# Substitutions in an antibody Fv against a DUF429 domain-containing protein

The target is a DUF429 domain-containing protein from Candidatus Altarchaeales.

Target sequence: MKFVGIDLAGITKHSTGFCILTISDFKGDKFAETKILNTDKEIIEEIKKAKPEIIAIDAPLSKGNRKCDYDLKIYGALPLTLKSMEILAERGIKISGELRKENFNVVEVFATATAKILGFHNKSREVEQKELIKVIKGIDKRLLKKDEIDAIFCAITAYLYYFSKTTEVGDETGKVIVPKI

Starting heavy chain (HC) and light chain (LC), each numbered sequentially: VH: EVQLVESGGGLVQPGGSLRLSCAASGFNFRRYGMNWVRQAPGKGLEWVGEITPLIDGLTTHYAESVKGRFTISRDDSKNSLYLQMNSLKTEDTAVYYCARLDYITSGGYLTSYIFDPWGQGTTVTVSS VL: DIVMTQTPLSLSVTPGQPASISCKSSQSLVDSDGNTQLNWVLQKPGQSPQRLIYEASNRFSGVPDRFSGSGSGTDFTLKISRVEAEDVGVYYCMQSLDPYTFGQGTKLEIK

The two are predicted to dock like this:
């Protein structure tokens, strides 16, 4: 079975982290494949090829002043009152809407919160990757970019969500899925 | 200093229940898989079971000899590992160790696993 | 389950003489990445177990070089080139392929 994690960039950045997490039938090993994508078309095409059970997007999937952003401030959540967050939210809403029309299951996640809750967060991405190699296969061949590592945490959150190992933060203004504490 | 300290051992009658605890300190407990290993008097080591870290889904696996009777759990907020033992038998009499699953890397690659550290053990006696 | 069989179960050695311990697995311990999932563990009298050798032949830091491991597939050997008094204890082989099993142990004593 497969899970997709997306560290979505705003329009001005154009670089998006993308991860396919594959769970092996044998021993339940986790294999991650990561790449950098730029366009919404690329992202949607990769998802259609992968046919994931759950898609986790690190971007706001709703508008406005959201309770979840306040509740997650301890993990570094930013309010949608910032223009860059508004632009990111517009892209997130558009992509998630298109994916849901195709009957994909999409959840909003926060990669930094996942990394902190799981005990893997470090300001050095190299250190994060060295610890992740211990539990995830396929990510030990090169130094990964920040966006790729964040996409791995998004895909892990999708996996945990599928197996009911997450909780929901927020309310009808916006809901973010995080690992159970 | 990395430490594991077991507690909760004691004397219990066959068919009884007992809960063991393992307190962890000196490392990031939530990153690691945790294990129970037991040693009957005058006998060798026997793996009892494991619980994976949350990143691996908190999955549990058990030795056939204890499956359905023992339950492993963890509380990462308390840095604690637990073993709930039900329907105890005289053959469950042993010293019970908790052990951290440590990851071995070579040249930047995960290559194998080892138990390190081990706790001091706690004694469970199942007797009439 | 993967069965681990050790021989001998007991060994009495004159100080300064070599010791050799055999471990056989019921199936290959080579994983899909080509790594051998065989470890050696030592339990000294009155102590908790401690790590000794990983991947059949690699010593952990602090393990004296008189300890050497060898073997592949299903047949493994731990050798001590010159036994010292501090080497007394029970030696276990352990597989880490599916999930974990120990050999019966080999008790090393000084004559």
């Amino acid at each position: 079975m497969k899970f997709v994690g997306i560290d979505l960039a705003g329009i001005t950045k154009h670089s998006t982290g993308f991860c396919i997490l594959t769970i092996s039938d044998f021993k339940g090993d986790k294999f991650a494949e990561t790449k950098i994508l730029n366009t919404d078309k690329e992202i949607i095409e990769e998802i259609k090829k992968a046919k994931p059970e759950i898609i986790a997007i690190d971007a706001p999937l709703s508008k406005g002043n959201r309770k979840c952003d306040y509740d997650l401030k301890i993990y570094g959540a930013l309010p949608l009152t910032l223009k860059s967050m508004e632009i990111l939210a517009e892209r997130g809403i558009k992509i998630s809407g298109e994916l849901r029309k195709e009957n994909f299951n999409v959840v909003e996640v926060f990669a930094t919160a996942t990394a902190k809750i799981l005990g893997f967060h470090n300001k050095s991405r190299e250190v994060e990757q060295k610890e992740l190699i211990k539990v995830i296969k396929g990510i030990d061949k090169r130094l990964l970019k920040k966006d790729e590592i964040d996409a791995i945490f998004c895909a892990i959150t999708a996996y945990l969500y599928y197996f009911s190992k997450t909780t929901e933060v927020g309310d009808e203004t916006g809901k973010v899925i995080v690992p159970k504490i | 200093e990395v430490q594991l300290v077991e507690s909760g051992g004691g004397l219990v009658q066959p068919g009884g229940s007992l809960r063991l605890s393992c307190a962890a300190s000196g490392f990031n407990f939530r990153r690691y898989g945790m294990n129970w290993v037991r040693q009957a008097p005058g006998k060798g080591l026997e793996w009892v079971g494991e619980i994976t870290p949350l990143i691996d889904g908190l999955t549990t696996h058990y030795a056939e000899s204890v499956k359905g009777r023992f339950t492993i759990s963890r509380d990462d907020s308390k840095n604690s590992l637990y073993l709930q033992m039900n329907s105890l038998k005289t053959e469950d009499t042993a010293v019970y160790y908790c052990a951290r699953l440590d990851y071995i890397t070579s040249g930047g690659y995960l290559t194998s696993y080892i138990f390190d550290p081990w706790g001091q053990g706690t004694t469970v006696t199942v007797s009439s | 389950d993967i069965v681990m069989t050790q021989t001998p179960l007991s060994l009495s050695v004159t100080p300064g003489q070599p010791a050799s311990i055999s471990c056989k697995s019921s199936q290959s311990l080579v994983d899909s990445d080509g790594n051998t999932q065989l470890n050696w563990v030592l339990q000294k009298p009155g102590q908790s177990p401690q790590r000794l050798i990983y991947e059949a032949s690699n010593r952990f830091s602090g393990v004296p070089d008189r300890f050497s491991g060898s073997g592949s597939g299903t047949d493994f050997t731990l050798k001590i080139s010159r036994v010292e008094a501090e080497d007394v204890g029970v030696y276990y082989c352990m597989q880490s392929l599916d999930p974990y099993t120990f050999g019966q142990g080999t008790k090393l004593e000084i004559k």

All structures and binding outcomes here are computed predictions, not measurements.

## Candidate 1: HC N28Y

In the HC N28Y variant, the predicted bond with the target is weaker than in the starting design. HC Asn28, in CDR-H1, hydrogen bonds to the backbone of target Gly119. With tyrosine there, the antibody cannot be placed reliably. A large ring may fit poorly so close to the target's main chain. Asparagine stays.

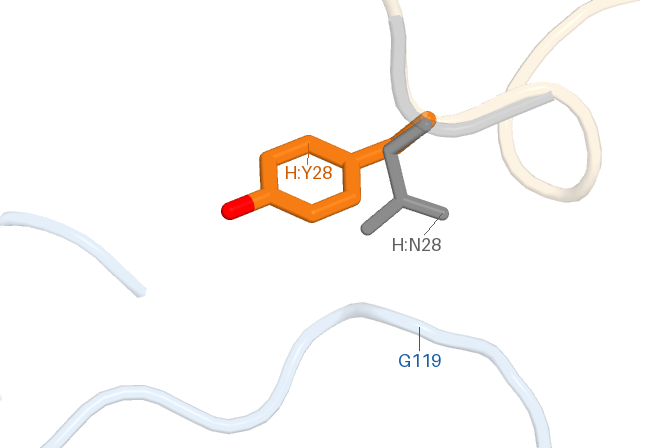
HC N28Y beside target Gly119, with the old side chain gray, the new one orange and the target blue. Only one of the repeated predictions is pictured each time, with dashes for its possible hydrogen bonds; the discussion ignores those that don't recur across predictions.

## Candidate 2: HC L110E

Following HC L110E, the modelled complex is much less stable. HC Leu110, in CDR-H3, only grazes target Ile133 and Lys134, yet the glutamate variant has no dependable binding position. Such light contacts do not explain so large a loss, although the leucine might help shape its loop. The substitution is dropped.

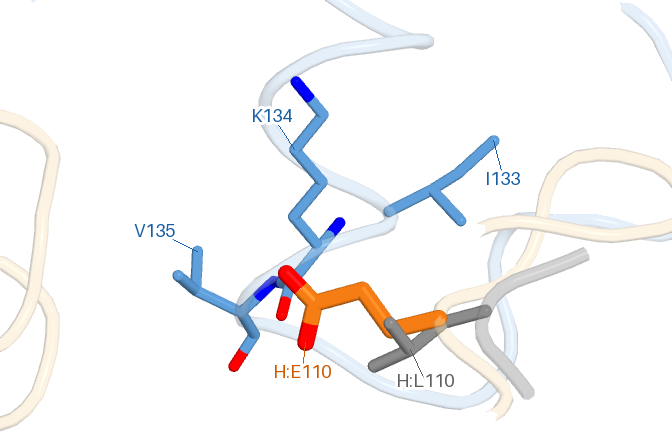
HC L110E laid onto the earlier design's pose, near target Ile133, Lys134 and Val135.

## Candidate 3: HC Y103E

If HC Y103E is applied, binding is expected to stay roughly flat. HC Tyr103, in CDR-H3, rests against target Lys134, whereas glutamate hardly reaches it and forms no salt bridge.

Elsewhere, HC Gly57 gains a backbone hydrogen bond to target Lys165, while HC Ile55 loses contact with target Val135. HC Arg31 trades its hydrogen bond to target Gly119 for packing, stops packing against target Glu131 and approaches the like charge of Lys134. These shifts may cancel out. The starting design is retained.

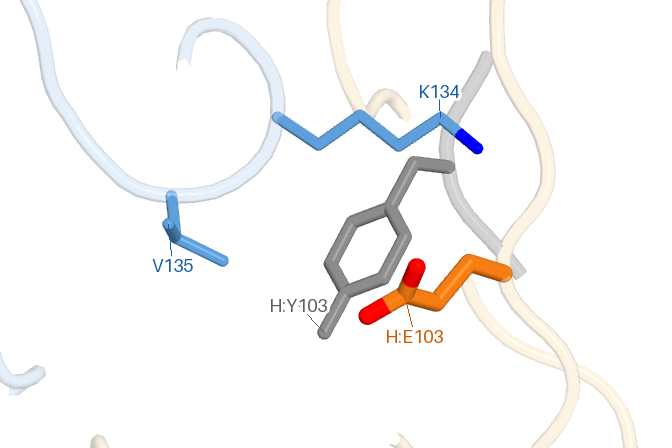
HC Y103E with target Lys134 and Val135.

## Candidate 4: HC R30H

In the HC R30H variant, the computed bond with the target is far weaker. HC Arg30, in CDR-H1, hydrogen bonds to the backbone of target Ile117 and lies along Leu118 and Gly119. Histidine leaves the docking uncertain. It is shorter and mostly neutral, so it probably cannot match arginine's reach as a hydrogen bond donor. Arginine stays.

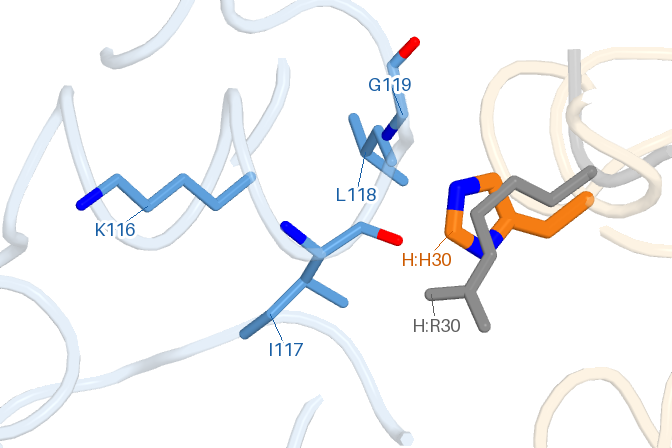
HC R30H beside target Lys116, Ile117, Leu118 and Gly119.

## Candidate 5: HC R31N

Following HC R31N, the complex is predicted to be much less stable. HC Arg31, in CDR-H1, forms a salt bridge with target Glu131, lies against it and Phe120, and hydrogen bonds to the backbone of Gly119. The variant yields no trustworthy arrangement. Short, polar asparagine plausibly gives up these interactions and offers little in return, and it is not kept.

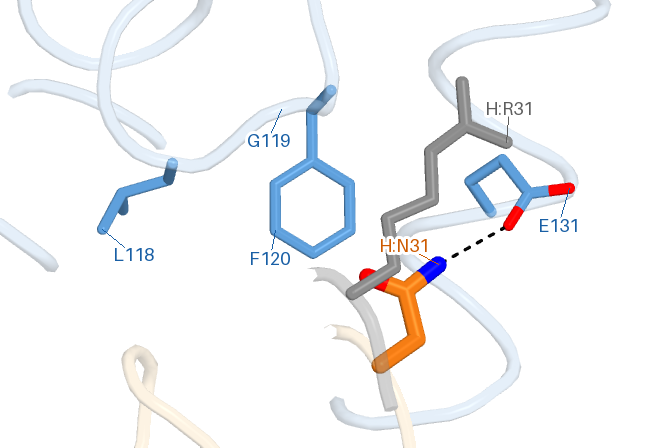
HC R31N among target Leu118, Gly119, Phe120 and Glu131.

## Candidate 6: HC L54W and HC Y103L

If HC L54W and HC Y103L are applied together, predicted binding goes down sharply. HC Leu54, in CDR-H2, sits against target Leu118, and HC Tyr103 against target Lys134. The new contacts cannot be read with confidence. Tryptophan may be too bulky, but either substitution could be responsible, and both are dropped.

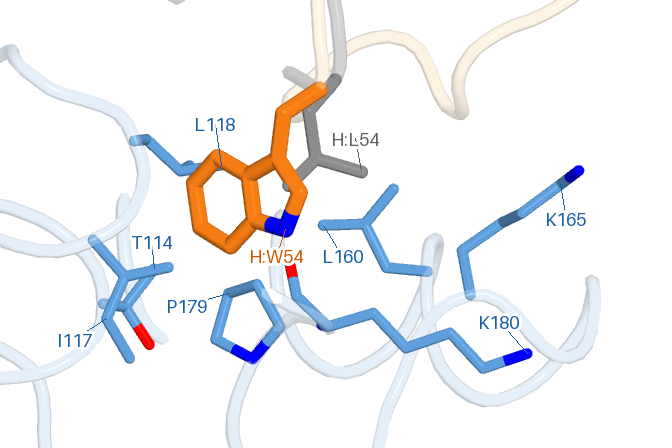
HC L54W laid onto the earlier design's pose, among target residues including Leu118, Leu160 and Lys165.

## Candidate 7: HC N28Y and LC D33Q

In the variant with HC N28Y and LC D33Q, the modelled bond is far weaker than in the starting design, and the binding position is unresolved. The pair removes the asparagine that bonds to target Gly119 and the charge of LC Asp33, in CDR-L1, which forms a salt bridge with target Lys137. Because N28Y alone costs less, losing that bridge probably adds to the damage. Neither substitution is kept.

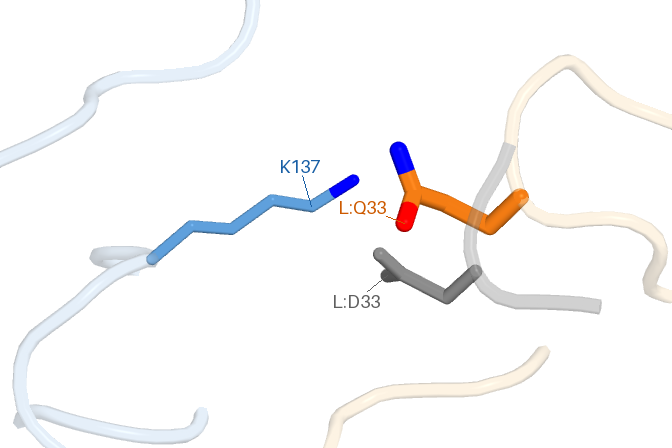
LC D33Q beside target Lys137.

## Candidate 8: HC R31I

Following HC R31I, the predicted complex is more stable. Isoleucine gives up arginine's salt bridge to target Glu131 and its hydrogen bond to Gly119, and simply nestles against Gly119 and Phe120. HC Tyr109 also loses contact with target Lys141.

Compare asparagine, which also removes the charge but fares poorly. The difference suggests that this site rewards nonpolar surface beside the phenylalanine ring, enough to outweigh the lost polar bonds. This variant becomes the best design so far.

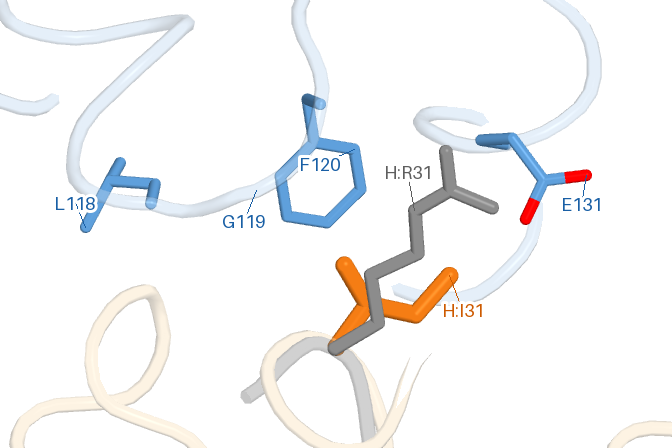
HC R31I with target Leu118, Gly119, Phe120 and Glu131.

## Candidate 9: HC L54F

If HC L54F is added, computed binding falls steeply. The leucine contacts target Leu118, while the phenylalanine variant finds no convincing fit. Both side chains are hydrophobic, so shape is the likelier problem: a rigid ring may not fit where a branched chain does. The earlier tryptophan pair is consistent with this reading. Leucine stays.

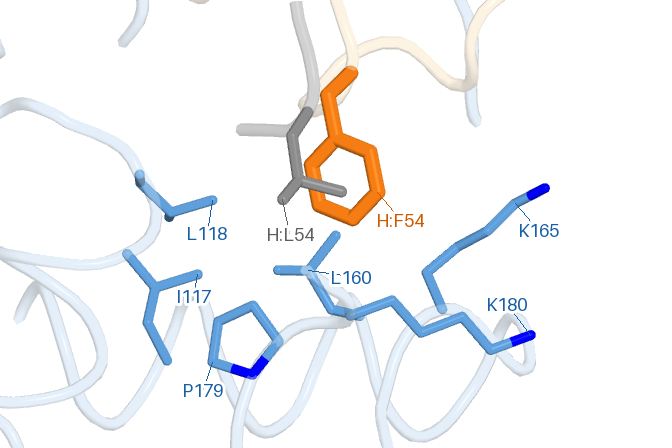
HC L54F among target residues including Ile117, Leu118, Leu160 and Lys165.

## Candidate 10: HC N28T and HC G57L

In the variant with HC N28T and HC G57L, the predicted bond is far stronger than in the best design so far. HC Thr28 leans on target Gly119 without asparagine's hydrogen bond. In CDR-H2, HC Gly57 only brushes target Tyr159, Leu160 and Lys165, whereas leucine settles against Tyr159, Phe163 and Lys165. Aromatic rings and a lysine's hydrocarbon stem are natural partners for leucine.

Nearby, HC Leu54 gains contact with target Lys165. HC Ile55 loses target Leu118 but takes over from HC Asp56 the backbone hydrogen bond to target Tyr159. This comparison cannot divide the credit between the substitutions, and both are carried forward.

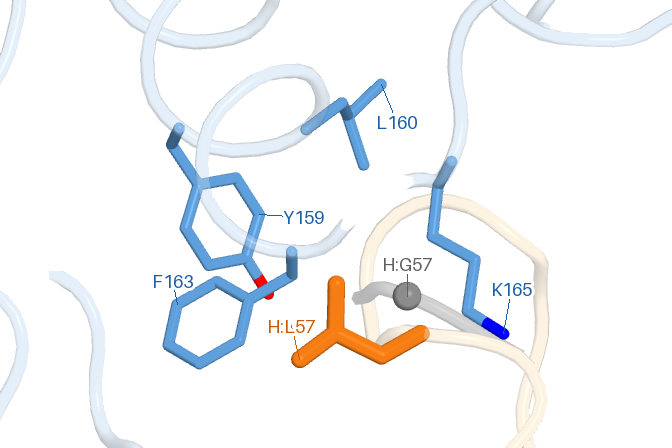
HC G57L with target Tyr159, Leu160, Phe163 and Lys165.

## Candidate 11: HC R30Y

Following HC R30Y, the modelled complex is much less stable. Tyrosine lies against target Ile117, Leu118, Gly119 and Ile181, but lacks arginine's hydrogen bond to the Ile117 backbone. HC Ile31 also loses target Gly119, and HC Ile55 loses target Phe120. Broader contact apparently cannot repay the missing bond and the disturbed neighbours, so arginine is retained.

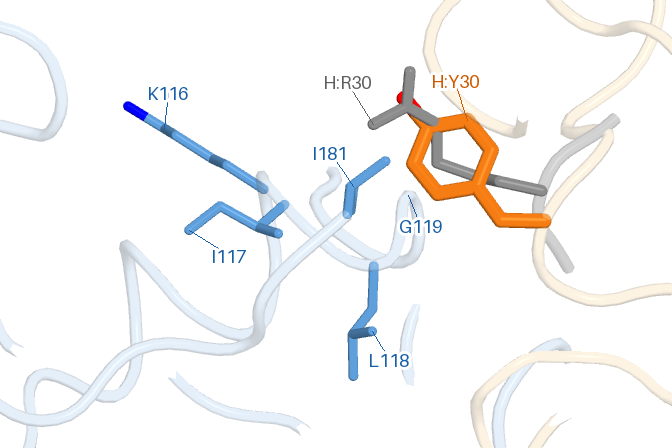
HC R30Y with target Lys116, Ile117, Leu118, Gly119 and Ile181.

## Candidate 12: HC R30Y and HC I55Y

If HC R30Y and HC I55Y are applied, binding is expected to go down greatly. Besides removing the arginine that bonds to target Ile117, the pair replaces HC Ile55, which fits against target Phe120, Val135 and Ile156. No reliable complex emerges. Tyrosine might crowd that hydrophobic patch, but R30Y is already very costly alone, so the effect of I55Y is unknown. Both are dropped.

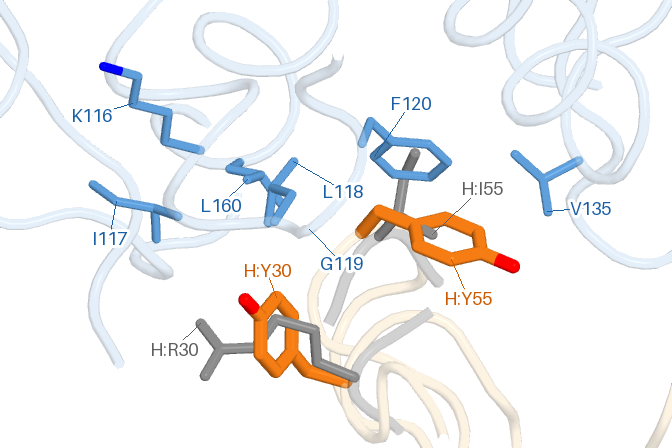
HC I55Y and HC R30Y among target residues including Ile117, Leu118, Phe120 and Val135.

## Candidate 13: LC D98N

In the LC D98N variant, the computed bond is about as strong as in the best design so far. Neither aspartate nor asparagine at this CDR-L3 position keeps a consistent contact with the target, which probably explains why the charge matters little. The substitution is not adopted.

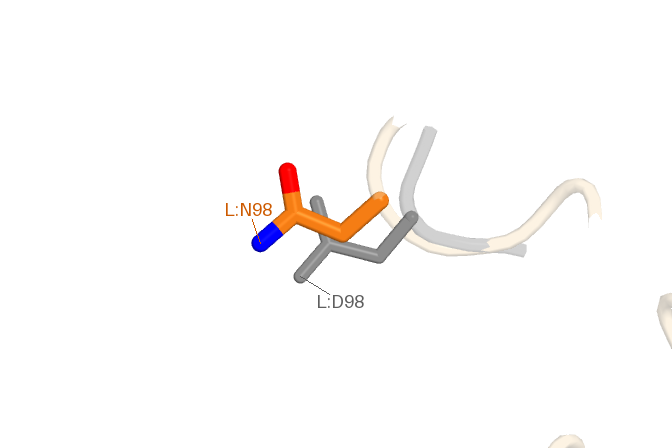
LC D98N, with no target residue close enough to be drawn.

## Candidate 14: HC L57G

Following HC L57G, the predicted complex is far less stable. Returning to glycine removes the side chain that meets target Tyr159, Phe163 and Lys165, and the antibody's placement becomes uncertain. HC Thr28 is still present, so this reversal isolates the leucine and suggests that it supplies much of the gain in candidate 10. Leucine stays.

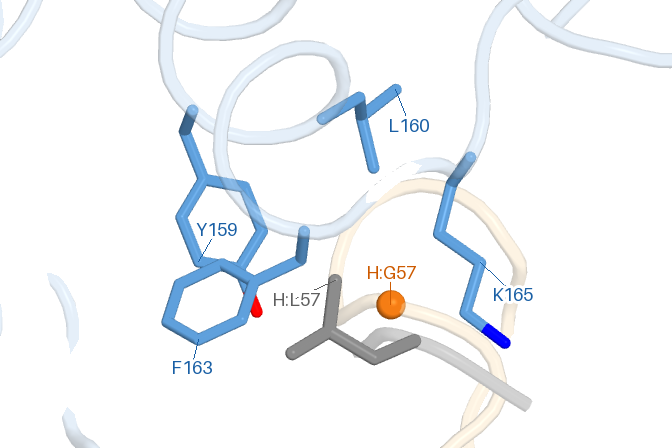
HC L57G beside target Tyr159, Leu160, Phe163 and Lys165.

## Candidate 15: HC T105I

If HC T105I is applied, predicted binding goes up. HC Thr105, in CDR-H3, has no lasting contact with the target, whereas isoleucine rests against target Lys134. Lysine is charged only at its tip, and its carbon chain probably gives isoleucine a nonpolar surface to cover. The substitution joins the best design so far.

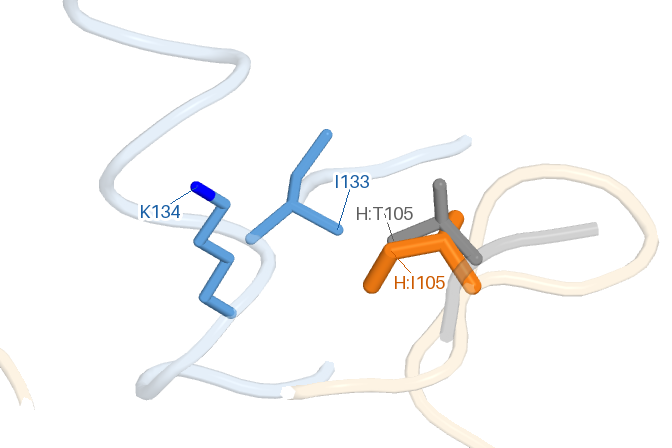
HC T105I with target Ile133 and Lys134.

## Candidate 16: HC L110P

In the HC L110P variant, the modelled bond is far weaker than in the best design so far. Proline meets target Lys134 more fully than leucine does, but HC Tyr109 loses target Asp140 and HC Ile55 loses a contact with target Lys30. Proline restricts the backbone and may distort CDR-H3. Together with the glutamate result, this suggests a structural role for the leucine, which is retained.

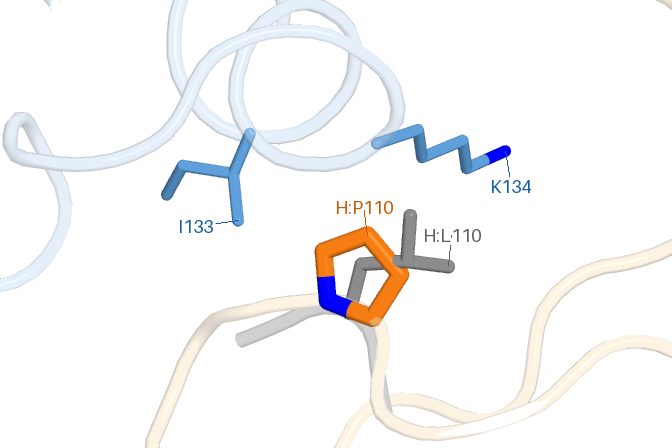
HC L110P beside target Ile133 and Lys134.

## Candidate 17: HC Y103N

Following HC Y103N, the computed complex is less stable. HC Tyr103 now lies against both target Lys134 and Val135, and the smaller asparagine only skims them. HC Ile55 also loses target Lys30. Reduced packing is a plausible cause. The earlier tolerance of glutamate may reflect its charge near Lys134, compensating contacts or the different background. Tyrosine stays.

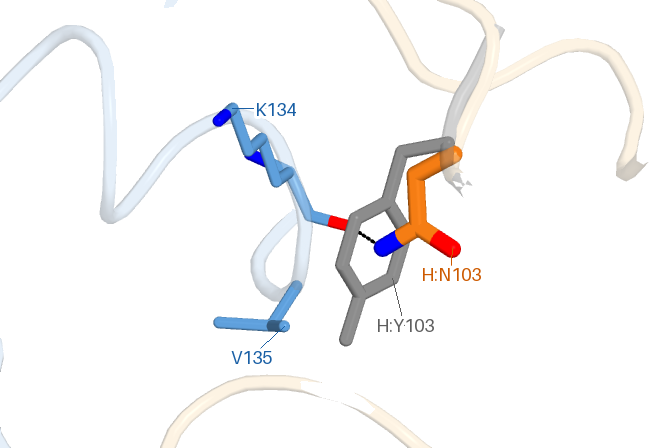
HC Y103N with target Lys134 and Val135.

## The final design

The best design overall is candidate 15, which carries HC N28T, R31I, G57L and T105I with an unchanged LC. Its interface is modelled with confidence, and it is predicted to bind far better than the starting design.

Final sequence: VH: EVQLVESGGGLVQPGGSLRLSCAASGFTFRIYGMNWVRQAPGKGLEWVGEITPLIDLLTTHYAESVKGRFTISRDDSKNSLYLQMNSLKTEDTAVYYCARLDYIISGGYLTSYIFDPWGQGTTVTVSS VL: DIVMTQTPLSLSVTPGQPASISCKSSQSLVDSDGNTQLNWVLQKPGQSPQRLIYEASNRFSGVPDRFSGSGSGTDFTLKISRVEAEDVGVYYCMQSLDPYTFGQGTKLEIK

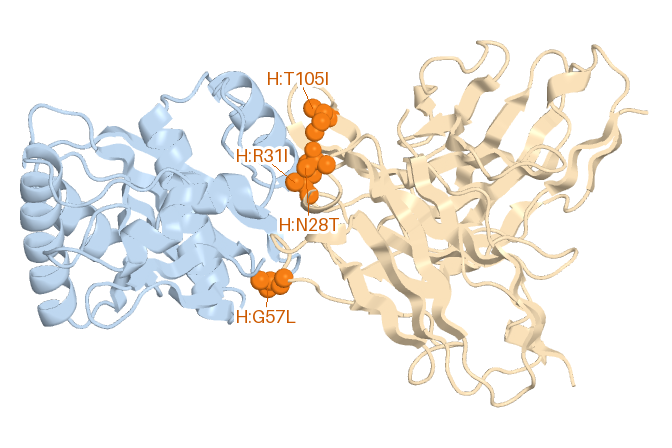
The whole final complex, with the target pale blue, the binder pale orange and the side chains that differ from the start as orange spheres.

## What this target wants from a binder

The predictions favor branched aliphatic side chains in CDR-H2. HC Leu54 meets target Leu118 and Lys165, HC Ile55 meets target Lys30, Phe120, Val135 and Ile156, and HC Leu57 covers target Tyr159, Phe163 and Lys165.

In CDR-H1, they favor a long hydrogen bond donor, HC Arg30, reaching the backbone of target Ile117, and nonpolar HC Ile31 against target Phe120. Compact HC Thr28 is accommodated beside target Gly119, though its own contribution is unproven.

Around target Lys134, they favor packing from HC Tyr103 and Ile105, with leucine kept at HC position 110. HC Tyr32 adds a hydrogen bond to that lysine, and HC Tyr109 contacts target Asp140. Acidic residues complete the interface, with salt bridges from HC Asp56 to target Lys30 and from LC Asp33 to target Lys137.

The predictions disfavor aromatic rings at HC positions 28, 30 and 54, asparagine at 31 and 103, glycine at 57, and glutamate or proline at 110. Neutralizing LC Asp33 is probably also best avoided.